Biochemist: A tryptophan sits in a hydrophobic helical stretch of this target, an Actinomycetes DUF1990 domain-containing protein. Here are the sequences.

Target: MTRDELPLEARSFSRGVEGVSRPDRLAESLRAGFRVFERRVLIGTGNDRWNFARREALSWGIKRRSGFTVERPGRENGDDRRVVARDNAWIAVAIGPVRVREPVRVVWAVDDESRAGFAYATLAGHPVSGEEAFIVERGADDTVWLRIRSVSRAGDGAWRLLYPLLRLAQGLARSRYFRALAGVIGDAQSGRE

Starting minibinder: MIELEDLTEEDLRAIFETLYENNPSYREAYDRIVNSGDVDIDDEVLTRAAYFAIDALIEYVME

Predicted starting complex, target first:
């Protein structure tokens, strides 16, 4: 693979991705071929669910529990620290015999009493271009929700030829994301890493 | 395991332009997804196109 050999820290965002999720730029994003997915599902209730979901959402837990591996350069041994804006990562997933490894950067994070999570955007060399946000939310009625919003298109150049495969991967991943934080807390919480 | 990042742009074009030209089912799914931004494609159509893509990748790498 030789499409982009720059180290992760030096990579630029994918073409057209900066600001792609801004509400005031939606028409421009759609004209550039980006598509929007957004869904919010109930994942549980109560303090234990909230505290668990908050910790996992801020530490790549949704990805890891969904079958992805996450490599965080510059963060060694025992790296369970909360994500912050500008964190870089490689995210990898297998689709049958094909492995896809994706460079990303966190663009913002939120962590308050009722919302926790972050958004990341794709870096140059990513098969898909876009931004994806994973936010857990706690309602006044003690419900806990996972909201996922993504704005994405096929990556530049030859990546467009793979888009049916990448769309299948997105669909399978999304169903796993929504179940990642809804299960039994404890044994499942110690996780797949 | 096929590491997708190991393929060059030339590899990808050789594989998938041939697939696009010779496989009507793949071409239909690709055009709907890429040209229309279509999110209402039947799962069966998408799945079949993706399996054609996987098979083409395997054939190219395993020669």
């Amino acid at each position: 693979m030789t499409r982009d050999e720059l180290p992760l820290e030096a990579r630029s965002f994918s073409r057209g991705v900066e600001g792609v999720s801004r509400p005031d730029r939606l028409a421009e994003s759609l004209r550039a071929g980006f598509r929007v997915f957004e869904r919010r599902v109930l994942i549980g209730t109560g303090n234990d669910r909230w505290n668990f979901a908050r910790r996992e959402a801020l530490s790549w837990g949704i990805k890891r529990r969904s079958g992805f591996t996450v490599e965080r350069p510059g963060r060694e041994n025992g790296d369970d620290r909360r994500v912050v804006a500008r964190d870089n990562a490689w995210i990898a997933v297998a689709i049958g015999p094909v492995r896809v490894r994706e460079p990303v950067r966190v663009v913002w994070a939120v962590d308050d009493e009722s919302r926790a999570g972050f958004a990341y955007a794709t870096l140059a060399g990513h098969p898909v271009s876009g931004e994806e946000a994973f936010i857990v939310e706690r309602g006044a009625d003690d419900t806990v929700w996972l909201r996922i919003r993504s704005v994405s298109r096929a990556g530049d150049g030859a990546w467009r030829l793979l888009y049916p495969l990448l769309r299948l991967a997105q669909g399978l991943a999304r169903s796993r994301y929504f179940r990642a934080l809804a299960g039994v807390i404890g044994d499942a919480q110690s996780g797949r890493e | 395991m096929i590491e997708l990042e190991d393929l060059t742009e030339e590899d990808l074009r050789a594989i998938f332009e041939t697939l696009y030209e010779n496989n009507p089912s793949y071409r239909e799914a690709y055009d709907r997804i890429v040209n229309s931004g279509d999110v209402d494609i039947d799962d069966e159509v998408l799945t079949r196109a993706a399996y054609f893509a996987i098979d083409a990748l395997i054939e190219y790498v395993m020669e």

Structural biologist: That is the target's Trp159. The binder's N-terminal loop pairs backbone to backbone with target Pro97 and Arg99, while its three helices cover the surface around target Leu161, Pro164 and Leu165. Every structure and binding outcome here is computed from a model, not measured.

Biochemist: Each step mutates the current lead, the best design so far. What does Tyr26→Phe do, in the binder's second helix?

Structural biologist: It is predicted to be harmful. Tyr26 hydrogen-bonds to the backbone of target Leu161 and rests against Pro164, whereas phenylalanine touches Leu165 instead. The missing hydroxyl probably helps position the ring.

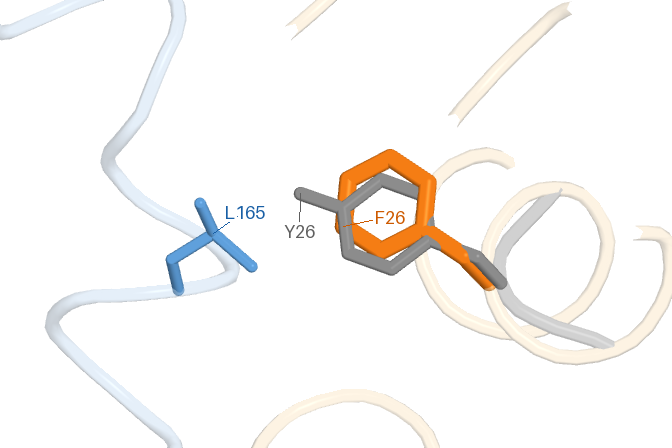
Tyr26→Phe beside target Leu165, with the old side chain gray, the new one orange and target residues blue. In every panel, a dashed line is a polar contact in that particular model; only those that persist from model to model count as bonds in the text.

Biochemist: And Ser36→Gln, further along that helix?

Structural biologist: Predicted binding is improved, and this becomes the current lead. Neither side chain touches the target consistently, but binder Val34 gains packing and a backbone hydrogen bond with target Arg160. The benefit may be indirect, perhaps because glutamine favors a helix more than serine does.

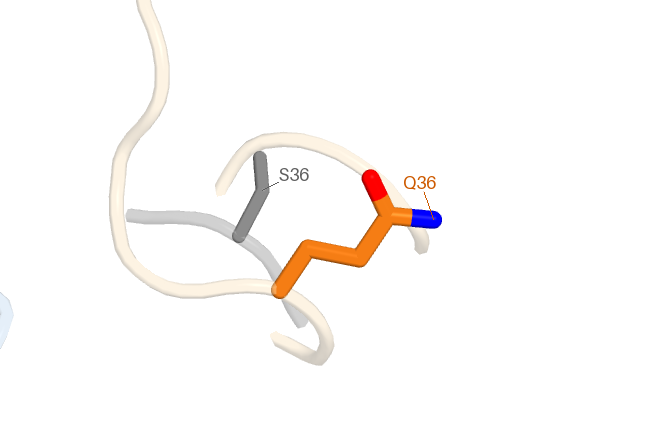
Ser36→Gln, with no target residue close enough to draw.

Biochemist: What about Leu4→Met in the N-terminal loop, with Tyr30→Lys in the second helix?

Structural biologist: The pair is predicted to be very harmful, and no reliable binding arrangement emerges. In the lead, Leu4 nestles among target Val98, Val100, Trp159 and Leu162, and Tyr30 covers Leu161 and Pro164. A more flexible chain or a charge could disturb these nonpolar patches, but the blame cannot be divided.

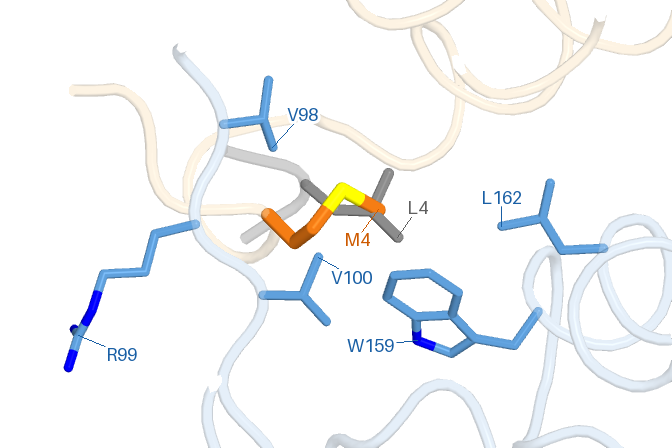
Leu4→Met with target Val98, Arg99, Val100, Trp159 and Leu162.

Biochemist: How does Tyr26→Arg fare alongside Ala50→Leu, in the third helix?

Structural biologist: Predicted binding is greatly reduced, with no dependable placement on the target. Arginine replaces the ring that lies on target Pro164, and leucine adds bulk where alanine already meets target Leu165 and Leu168. Crowding is plausible, though either mutation could be responsible.

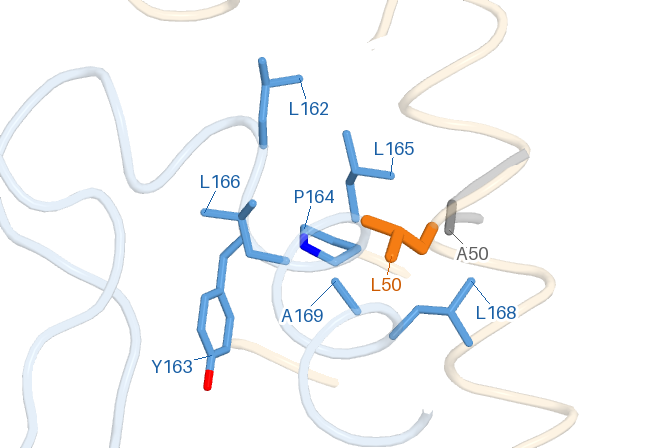
Ala50→Leu overlaid on the earlier pose, with target Leu162 through Leu166, Leu168 and Ala169.

Biochemist: What happens with Met1→Ser, at the binder's tip?

Structural biologist: That mutation is predicted to be harmful. Methionine lies along target Pro97, Val98 and Arg99, while serine makes no lasting contact. A long nonpolar side chain likely helps hold the loop against that strand.

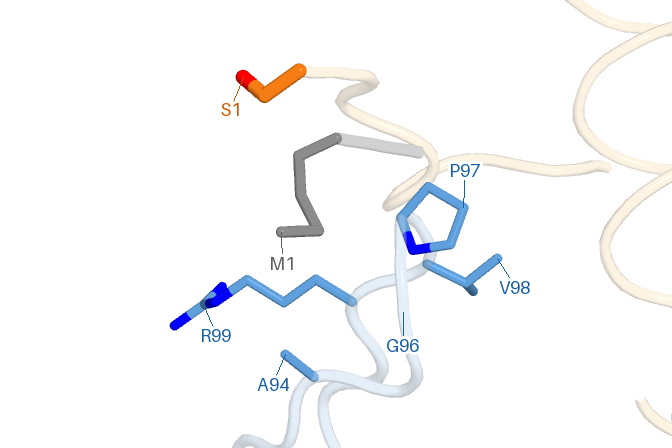
Met1→Ser with target Ala94, Gly96, Pro97, Val98 and Arg99.

Biochemist: And Leu7→Asn, later in the same loop?

Structural biologist: Predicted binding is sharply reduced, and the model cannot place the binder with confidence. Leu7 only grazes target Trp159, too little to explain such a loss.

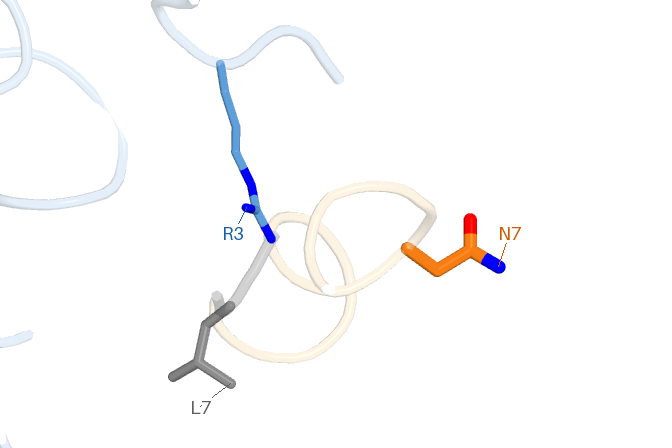
Leu7→Asn overlaid on the earlier pose, with target Arg3.

Biochemist: What about Leu7→Ser?

Structural biologist: It too is predicted to be harmful, though less so. Serine loses the faint touch on target Trp159. Binder Leu4 also leaves target Val100, and binder Glu5 loses its salt bridge to target Arg101, suggesting that position 7 influences how the loop sits.

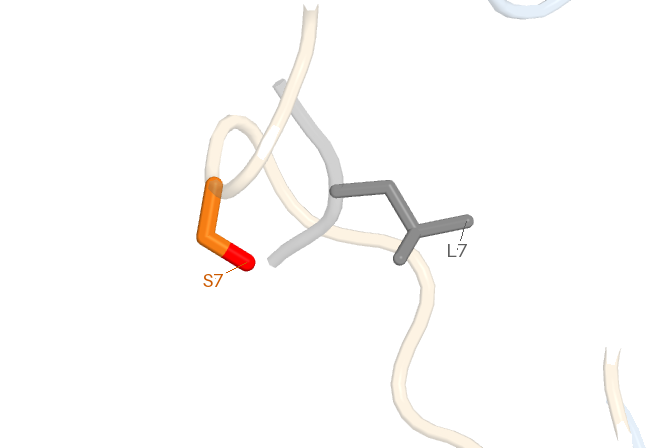
Leu7→Ser, with no target residue near enough to show.

Biochemist: Suppose Leu7→Tyr comes with Glu3→Lys.

Structural biologist: Together they are predicted to be harmless, with no clear gain, so the lead stays. Lysine still lies against target Arg99 but cannot form glutamate's salt bridge, and tyrosine brushes target Thr2 instead of Trp159. Binder Glu9 gains a hydrogen bond to the backbone of target Ala158, so losses and gains may cancel.

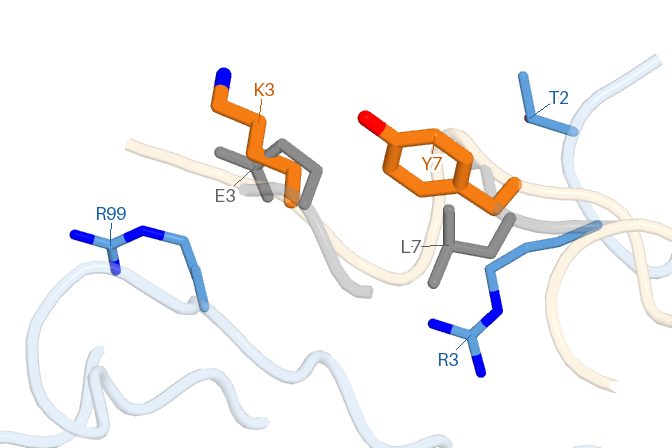
Glu3→Lys and Leu7→Tyr with target Thr2, Arg3 and Arg99.

Biochemist: And Leu7→Glu?

Structural biologist: Predicted binding is severely reduced, leaving no trustworthy model of the complex. Leucine's slight contact with target Trp159 again explains little. Perhaps a charge there upsets the binder's own packing.

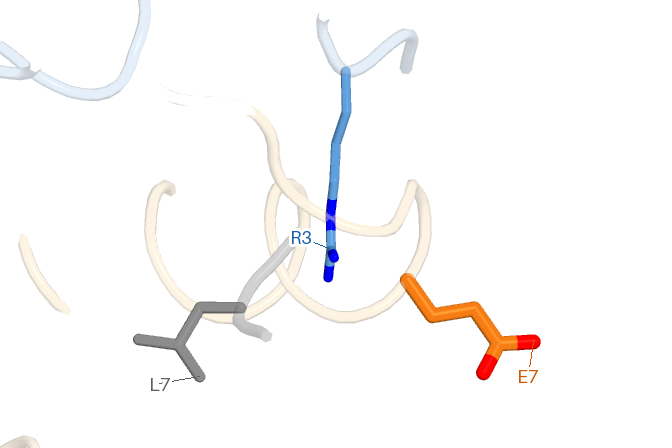
Leu7→Glu overlaid on the earlier pose, with target Arg3.

Biochemist: Back in the second helix, what do Tyr26→Lys and Val34→Phe do?

Structural biologist: This step is predicted to be harmful. Lysine gives up tyrosine's hold on target Leu161 and Pro164, although binder Tyr30 picks up the hydrogen bond to Leu161. Phenylalanine keeps valine's packing against target Arg160 and Tyr163, but loses the Ala154 contact and the backbone bond to Arg160. Either mutation could contribute.

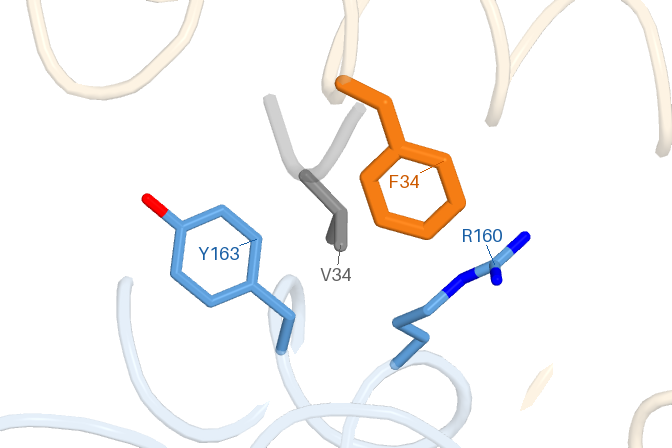
Val34→Phe with target Arg160 and Tyr163.

Biochemist: How about Val34→Ala alone?

Structural biologist: Predicted binding is reduced. Alanine keeps none of valine's contacts with target Ala154, Arg160 and Tyr163, presumably because a lone methyl group cannot reach them.

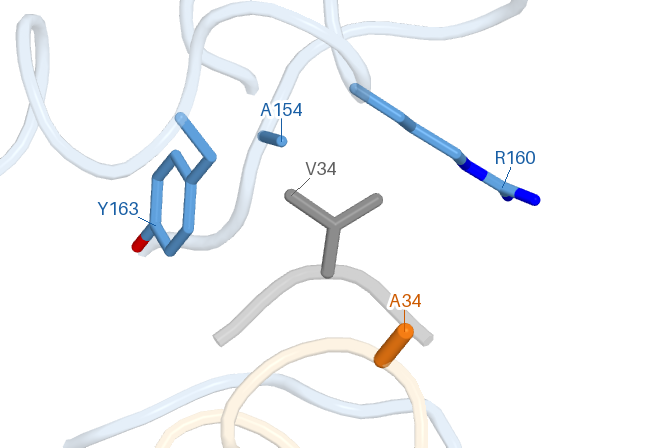
Val34→Ala with target Ala154, Arg160 and Tyr163.

Biochemist: What does Glu9→Arg do in the first helix?

Structural biologist: The charge reversal is predicted to be harmful. Both side chains lean on target Ala158, but binder Val34 loses its grip on target Arg160. Added positive charge may suit this arginine-rich site poorly, though the local contacts do not settle it.

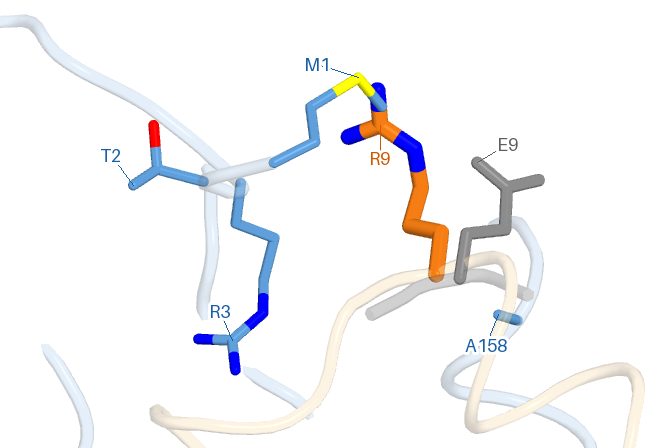
Glu9→Arg with target Met1, Thr2, Arg3 and Ala158.

Biochemist: And Glu5→Thr, in the N-terminal loop?

Structural biologist: It is predicted to be helpful and is carried forward into the current lead. Glutamate's salt bridge to target Arg101 gives way to threonine packing against target Pro127 and Trp159. Binder Arg13 and Ala29 also reach target Leu161 and Pro164, respectively. Exposed salt bridges compete with water, so compact packing may be worth more here.

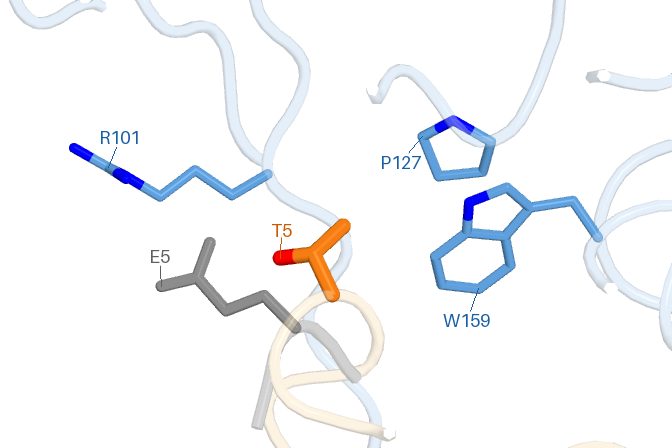
Glu5→Thr with target Arg101, Pro127 and Trp159.

Biochemist: On that background, what about Leu7→Val?

Structural biologist: Predicted binding is greatly reduced. Neither residue makes steady contact with the target, yet binder Thr5 comes away from target Pro127 and Trp159. Hydrophobicity alone seems insufficient at position 7; size or shape may matter for supporting the loop.

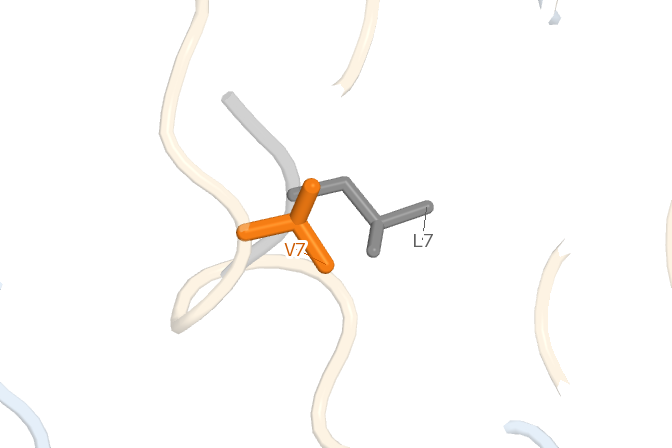
Leu7→Val, with no target residue in drawing range.

Biochemist: What do Ala50→Gly and Asp55→Thr do in the third helix?

Structural biologist: Predicted binding is improved, making this the current lead. Alanine presses on target Leu165 and Leu168, whereas glycine only skims them and Pro164. Position 55 has no consistent target contact before or after. Losing a methyl might let the helix settle differently, but the contacts do not explain the gain, and neither mutation can be credited alone.

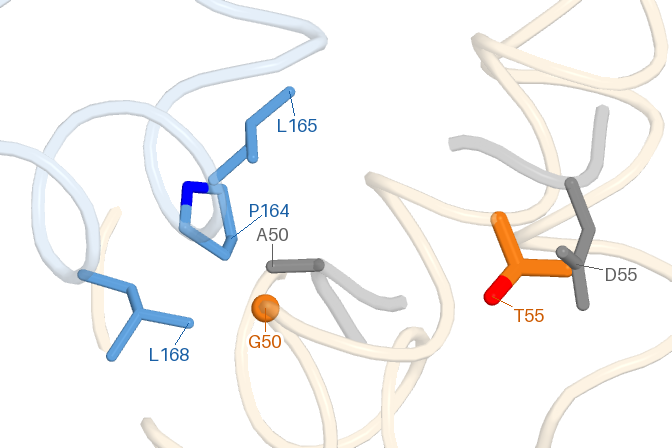
Ala50→Gly and Asp55→Thr with target Pro164, Leu165 and Leu168.

Biochemist: Which design is best overall?

Structural biologist: That one, carrying Glu5→Thr, Ser36→Gln, Ala50→Gly and Asp55→Thr. Its predicted binding is greatly improved over the start, and its interface is modeled with confidence.

Final minibinder: MIELTDLTEEDLRAIFETLYENNPSYREAYDRIVNQGDVDIDDEVLTRAGYFAITALIEYVME

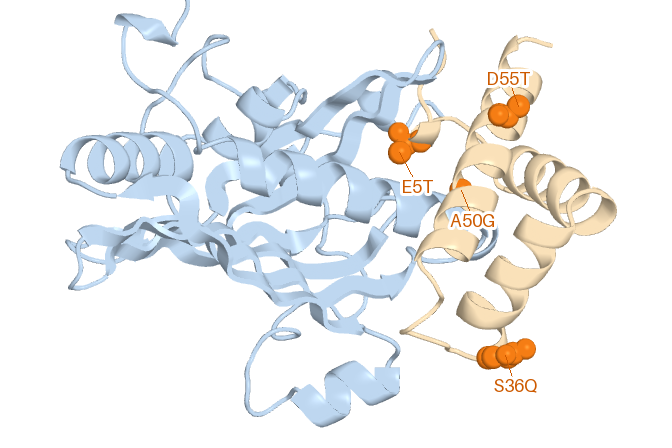
The final complex, with the target pale blue, the binder pale orange and side chains that differ from the start as orange spheres.

Biochemist: So what does this target want from a binder?

Structural biologist: The predictions favor an N-terminal loop whose residues 2 and 4 hydrogen-bond to the target's backbone at Pro97 and Arg99. They favor a long nonpolar side chain at binder position 1, leucine at 4 and a compact threonine at 5. Leucine at 7 matters despite scant contact, and only tyrosine, paired with Lys3, is tolerated among the replacements tried.

On the helices, binder Leu12 and Phe16 cover the patch around target Trp159 and Leu161, while Leu46, Ile54, Leu57 and Ile58 extend the nonpolar contact to target Leu168, Leu165, Val98 and Pro97. The predictions favor binder Tyr26 with its hydroxyl, valine at 34, glutamine at 36, and glycine at 50 together with threonine at 55. They argue against trimming positions 1 or 34, putting asparagine, serine, glutamate or valine at 7, and placing arginine at 9. Positive charge at 26 or 30 and bulk at 50 also look risky, though those appear only in paired mutations.